Target, a PIN domain-containing protein from Chloroflexota: MNDRPPIFVDTGPWIGLMDPRDQWRNDAEREMATLNQQGRILVTTNWVLAEAYTGLVDRISRAAIARLRAMVYESSLIKVVRIDEFIEIAAWRKFLRYDDKDVSMTDCTSFAVMEQFGLNMAFTFDEHFRQVGFLALPQIDQE

Starting nanobody, numbered sequentially like the target: EVQLVESGGGVVQPGGSLRLSCVASRIDFSKSVFAWYRQTPGNQRDWLATIQPGGQTSYADSVKGRFTVSRDNAKNTVYLQMNSLRPEDTALYYCRDLFDGYWGQGTLVTVSS

Backbone model:
Amino acid sequence: MNDRPPIFVDTGPWIGLMDPRDQWRNDAEREMATLNQQGRILVTTNWVLAEAYTGLVDRISRAAIARLRAMVYESSLIKVVRIDEFIEIAAWRKFLRYDDKDVSMTDCTSFAVMEQFGLNMAFTFDEHFRQVGFLALPQIDQE
Amino acid sequence: EVQLVESGGGVVQPGGSLRLSCVASRIDFSKSVFAWYRQTPGNQRDWLATIQPGGQTSYADSVKGRFTVSRDNAKNTVYLQMNSLRPEDTALYYCRDLFDGYWGQGTLVTVSS
Repeated sequence: MNDRPPIFVDTGPWIGLMDPRDQWRNDAEREMATLNQQGRILVTTNWVLAEAYTGLVDRISRAAIARLRAMVYESSLIKVVRIDEFIEIAAWRKFLRYDDKDVSMTDCTSFAVMEQFGLNMAFTFDEHFRQVGFLALPQIDQE
Repeated sequence: EVQLVESGGGVVQPGGSLRLSCVASRIDFSKSVFAWYRQTPGNQRDWLATIQPGGQTSYADSVKGRFTVSRDNAKNTVYLQMNSLRPEDTALYYCRDLFDGYWGQGTLVTVSS
């Protein structure tokens, strides 16, 4: 059951899970519940989490943000990858290559982690993940 | 503390083969993701290959088709089989535990006539 590749979790889902008024709240809760039911290993980064905390600072209490951090770091199913100099340099090269897209440096660190960890699936609401060739959850229904 | 020890490096002629080993200790090996990197003169560690706990593999374009990563969970060992070696494959080769970020000390591969 847990021999499937981990799922990368982007900033948007963390914000949606914590802010009751976020436009992605319901989608984030439903997808996270599905991933938890499946027992999937989740991968995120300290840069993604920092982006999420910053995005939440004017939306929810600091105590609630602290509970997010505690939940993430205390879960045996969530792995937080620290962005070191090597990953940052790989991400910098991607950042320079994506000069025709509006991708952030944080996105590029996520892409470098996904590439090096062999992950092809991200839980994200950011279209850039699909644009650079990753699969994204929630799946978009097709006709 | 996690310890990763690479071995199997050496001198080989172009077109030759080597198998590198990386023995890991003090780690939950069966749940860890491992990767191989190399560093050429110019101080850049390049990602080469990754192997998941379930055995799924990924490769950089520069080595795809020539290098094969594998693992033996019973021996806590990751392998890199390198075939059709070229002079540009000359480098220090490192294994890495990706979740915790630990590096081995490296093993030198030299491809020369």

Structures and outcomes here are computed rather than measured, so every statement about binding is a prediction.

## Mutant 1

Problem: In the binder's CDR3, what follows from swapping R to Y at position 96, L to I at 98 and F to Y at 99?

Solution: The mutant is predicted to impair binding greatly and cannot be placed reliably. Y cannot replace R96's salt bridge to target D84, and the other swaps may disturb packing around target F117. The starting design remains the template.

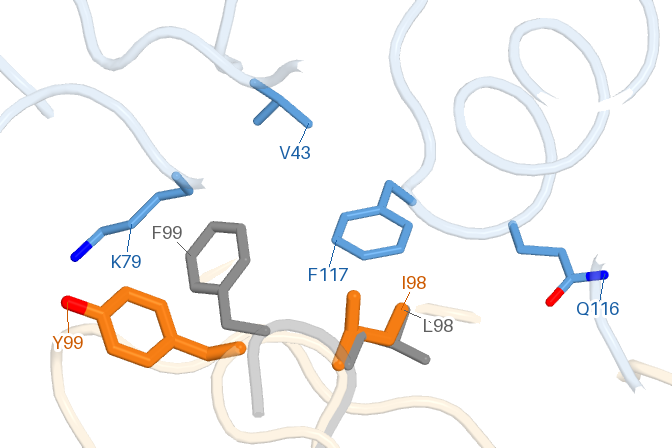
Swaps at 98 and 99 overlaid on the template's pose near target V43, K79 and F117, with old side chains gray, new ones orange and target residues blue. Throughout, dashed lines are the polar contacts of just the one model drawn; some don't hold up in repeat predictions, and the text doesn't count them.

## Mutant 2

Problem: How does CDR2 respond to Q to L at position 52 and S to A at 58?

Solution: Binding is predicted to improve, making this the template. L52 trades a hydrogen bond to target F117's backbone for nonpolar contact with target P5, P6 and L119, a plausible source of the gain. A58 only grazes the target.

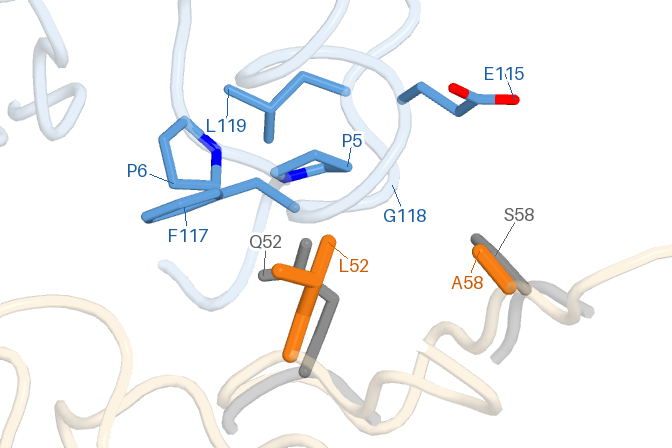
Swaps at 52 and 58 beside target P5, P6, F117 and L119.

## Mutant 3

Problem: What about K to D at position 31 and V to F at 33, in CDR1, with L to Q at 52?

Solution: This comes out ahead in the prediction and becomes the template. The larger F33 reaches target P6, while Q52 meets target P5 and hydrogen-bonds to the backbone of F117 and G118. D31 makes no lasting contact. Binder D46 gains a salt bridge to target R93, and binder F99 reaches target V81. No swap can be credited alone.

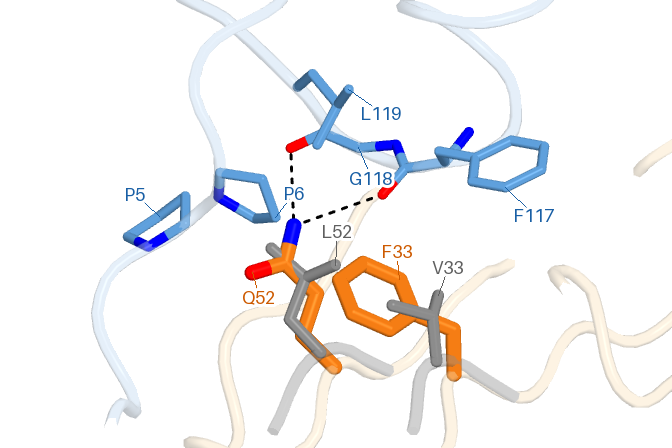
Swaps at 33 and 52 near target P5, P6, F117 and G118.

## Mutant 4

Problem: Can the binder take G to T at position 54 and R to S at 96?

Solution: It falls far behind in the prediction, with no dependable placement. S96 cannot form the salt bridge to target D84, and T54 may strain CDR2 where glycine skimmed target D3.

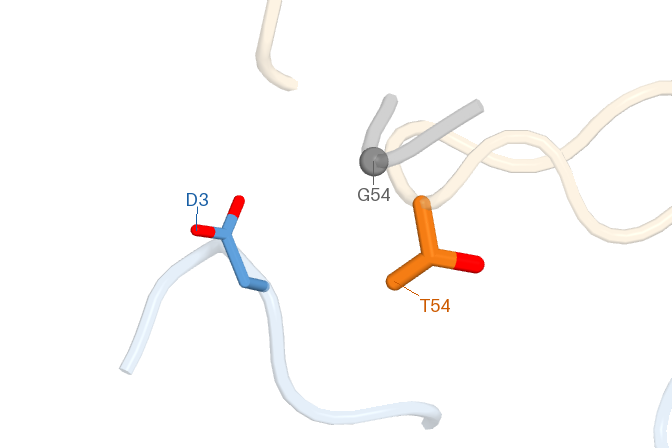
The swap at 54 beside target D3.

## Mutant 5

Problem: What happens with G to L at position 54, R to F at 96 and F to L at 99?

Solution: Predicted binding is greatly impaired, and the placement is uncertain. Target D84 again loses its charged partner, and L99 may underfill the patch around target V43, V81 and F117.

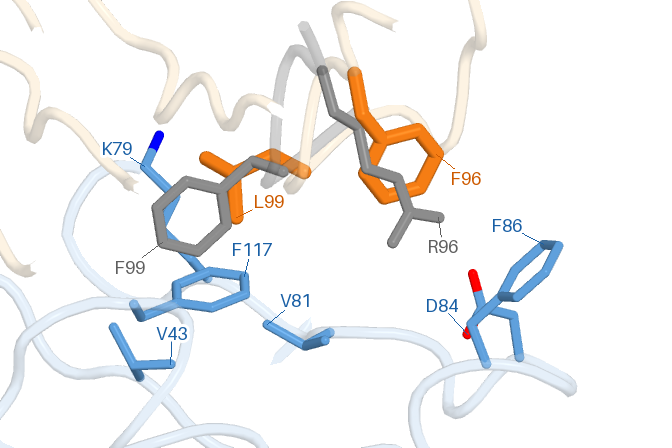
Swaps at 96 and 99 near target V43, V81, D84 and F117.

## Mutant 6

Problem: What do D to K at position 31 and F to Q at 33 do?

Solution: They are predicted to impair binding severely, leaving no trustworthy arrangement. Binder position 31 had no lasting contact, so losing F33's ring against target P6 is the likelier cause.

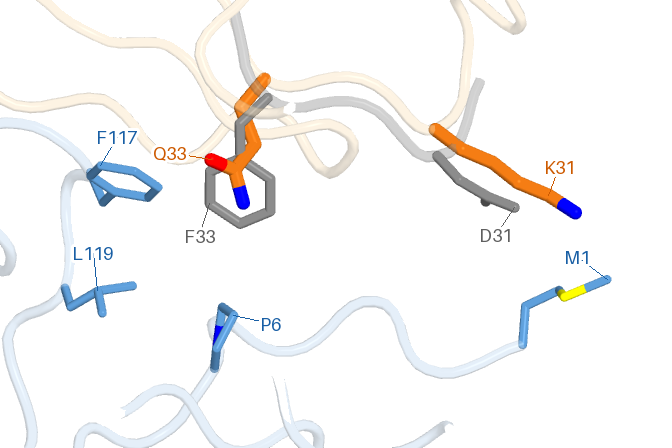
Swaps at 31 and 33 near target M1, P6 and L119.

## Mutant 7

Problem: How do S to A at position 32 and P to S at 53 fare?

Solution: The pair is predicted to improve binding and is carried into the template. Neither position holds onto the target before or after, so contacts do not explain the gain. The loops may settle differently.

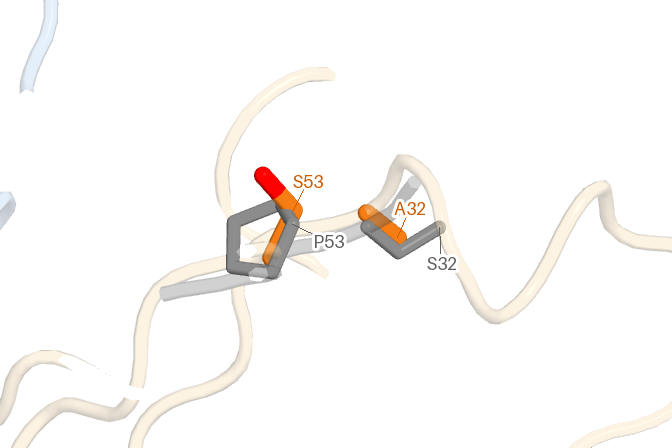
Swaps at 32 and 53, with no target residue close enough to draw.

## Mutant 8

Problem: What comes of F to H at position 33, Q to D at 52 and A to N at 58?

Solution: The mutant lands far behind in the prediction. H33 still lies against target P6, and N58 adds a hydrogen bond to target E115's backbone. But D52, shorter and unable to donate a side-chain hydrogen bond, loses the links to target F117 and G118, which probably contributes.

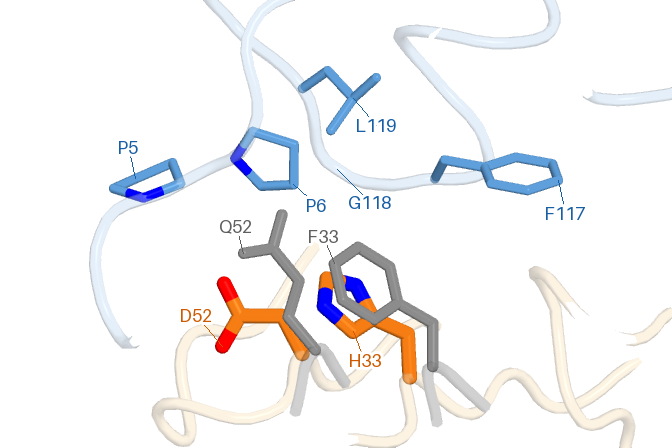
Swaps at 33 and 52 beside target P6, F117 and G118.

## Mutant 9

Problem: Do S to D at position 30 and A to S at 58 matter?

Solution: Predicted binding is about level, so the template stays. D30 merely brushes target M1, and S58 skims target E115 and G118 as alanine did.

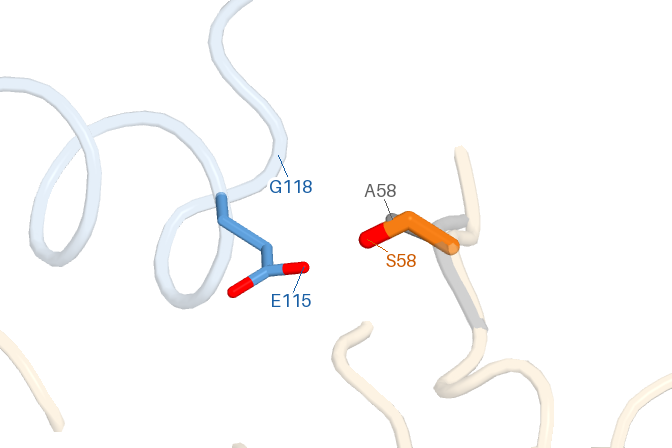
The swap at 58 near target E115 and G118.

## Mutant 10

Problem: What results from T to L at position 50, R to K at 96 and F to Y at 99?

Solution: A large impairment of binding is predicted, although K96 keeps the salt bridge to target D84. L50 lacks the hydroxyl that bonded to target Q116's backbone, and the more polar Y99 loses target V43 and V81. Binder Y37, D46 and W47 also shed contacts, suggesting wider loosening.

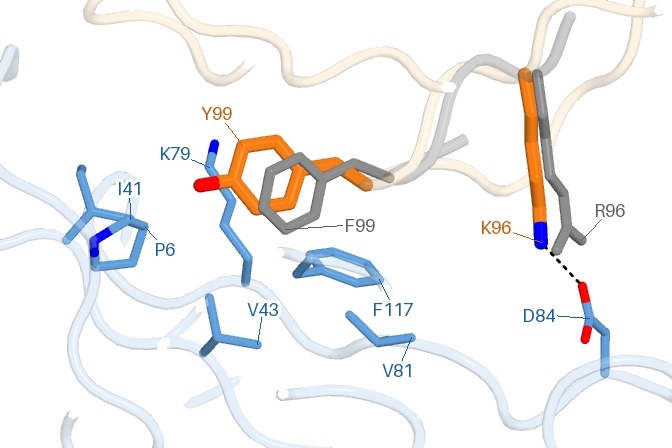
Swaps at 96 and 99 near target V43, K79, V81, D84 and F117.

## Mutant 11

Problem: Where do F to A at position 33 and S to N at 53 lead?

Solution: They put the mutant far behind in the prediction. A33 falls short of target P6, and N53 only grazes target N2. Binder Q52 loses its bond to target G118, so F33 may also support that neighbor.

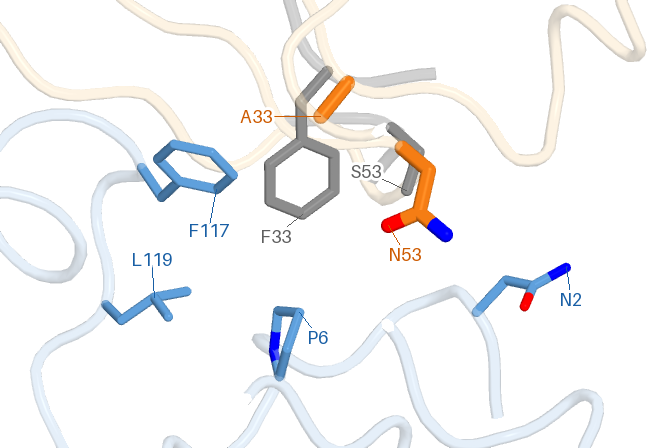
Swaps at 33 and 53 near target N2 and P6.

## Mutant 12

Problem: What about T to I at position 50, L to K at 98 and F to I at 99?

Solution: Binding is predicted to suffer greatly, with no credible placement. All three original side chains lay against target F117. Removing a hydroxyl and a ring while adding a charge probably spoils that cluster.

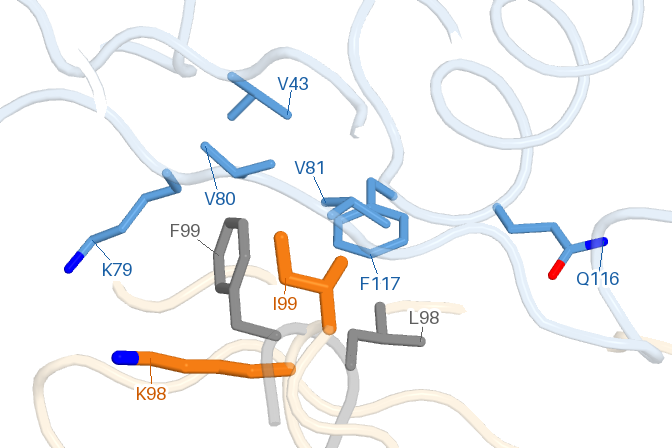
Swaps at 98 and 99 overlaid on the template's pose near target V43, V81 and F117.

## Mutant 13

Problem: How does the binder handle F to I at position 33 and A to V at 58?

Solution: The prediction puts it far behind. V58 rests against target G118, but I33 hardly reaches target P6, suggesting that nonpolar character alone is insufficient there. Binder Y37 and W47 lose contacts with target Q116, and binder F99 loses target V81.

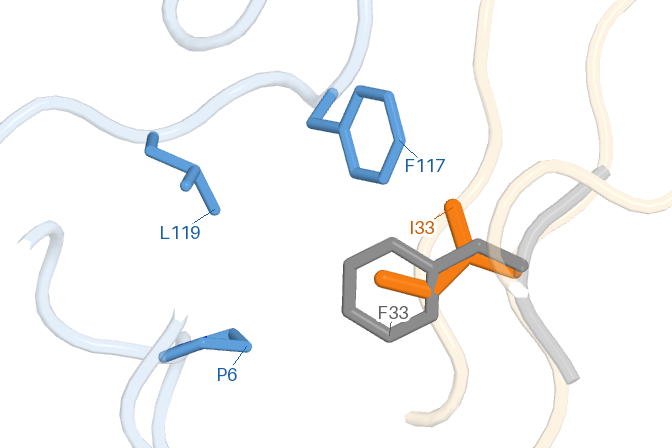
The swap at 33 near target P6, F117 and L119.

## Mutant 14

Problem: What follows from T to K at position 50 and R to Y at 96?

Solution: The swaps are predicted to impair binding heavily, and the complex is uncertain. K50 would put a long, charged chain where threonine fitted against target Q116 and F117, while Y96 offers target D84 no charge.

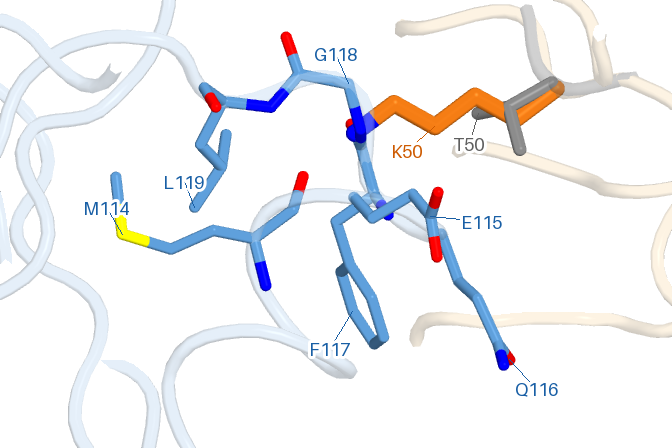
The swap at 50 overlaid on the template's pose near target Q116 and F117.

## Mutant 15

Problem: And T to M at position 50 with R to H at 96?

Solution: This too trails far behind in the prediction, without a reliable placement. M50 has no hydroxyl for target Q116, and histidine, short and mostly neutral, is probably a poor partner for target D84.

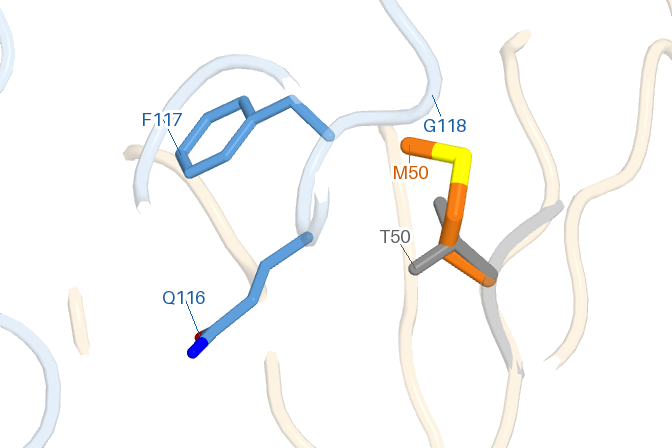
The swap at 50 overlaid on the template's pose beside target Q116, F117 and G118.

## Mutant 16

Problem: What do L to N at position 98 and F to L at 99 bring?

Solution: Predicted binding is much impaired. N98 keeps contact with target F117 and adds a hydrogen bond to Q116's backbone. However, L99 loses target V43, K79 and V81, and binder Y37 no longer presses against target Q116. The lost packing seems to outweigh the new bond.

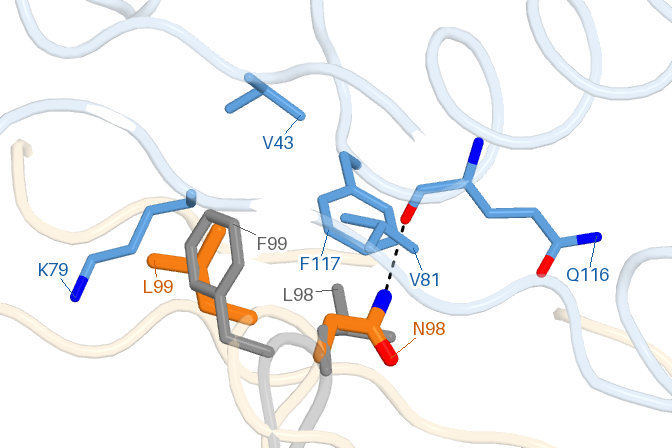
Swaps at 98 and 99 near target V43, K79, V81, Q116 and F117.

## Mutant 17

Problem: How do T to S at position 50, L to I at 98 and F to L at 99 fare?

Solution: Though chemically mild, they come out far behind in the prediction. S50 keeps the bond to target Q116's backbone but loses threonine's packing, and I98 still meets target F117. L99 misses target V43 and V81, and binder Y37 loses its packing against target Q116. Close fit appears to matter alongside hydrogen bonding.

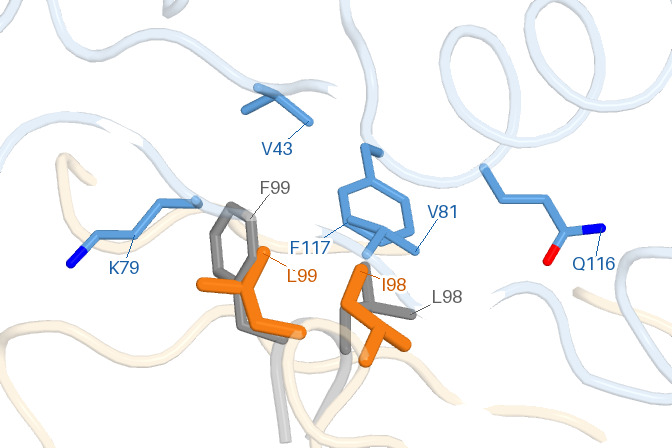
Swaps at 98 and 99 beside target V43, K79, V81 and F117.

## What the predictions favor

Mutant 7 is the best design, with a confidently modeled interface and predicted binding far ahead of the start. It carries D31, A32, F33, S53 and A58, with Q52 restored.

Final sequence: EVQLVESGGGVVQPGGSLRLSCVASRIDFSDAFFAWYRQTPGNQRDWLATIQSGGQTAYADSVKGRFTVSRDNAKNTVYLQMNSLRPEDTALYYCRDLFDGYWGQGTLVTVSS

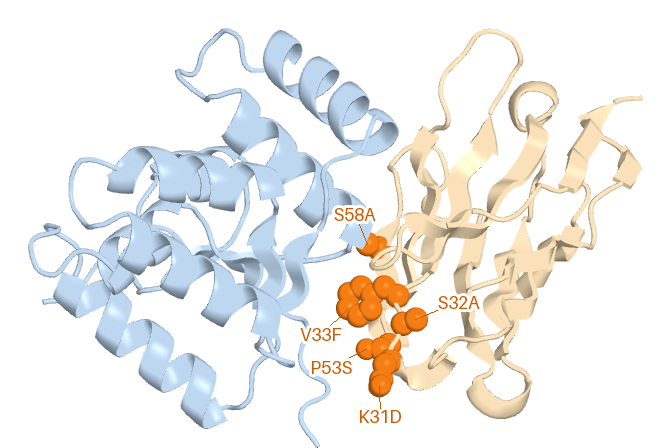
The final complex, with the target pale blue, the binder pale orange and side chains that differ from the start as orange spheres.

The predictions favor a snug cluster around target F117: threonine at binder position 50, offering both a hydroxyl and packing, leucine at 98, and phenylalanine at 99, whose ring also reaches target V43, K79 and V81. They favor arginine at 96 opposite target D84, phenylalanine at 33 against target P6, and glutamine at 52 bonding to the backbone of target F117 and G118.

The unchanged framework completes the interface. Binder Y37 and W47 hold target Q116, binder R45 and W103 lie against target F86, and binder D46 pairs with target R93. Binder positions 30 and 58 appear to tolerate modest swaps.

The predictions argue against removing the charge at 96, shrinking 33 or 99, losing the hydroxyl at 50, or putting an acid at 52. Because the swaps always came in groups, these individual preferences remain inferences.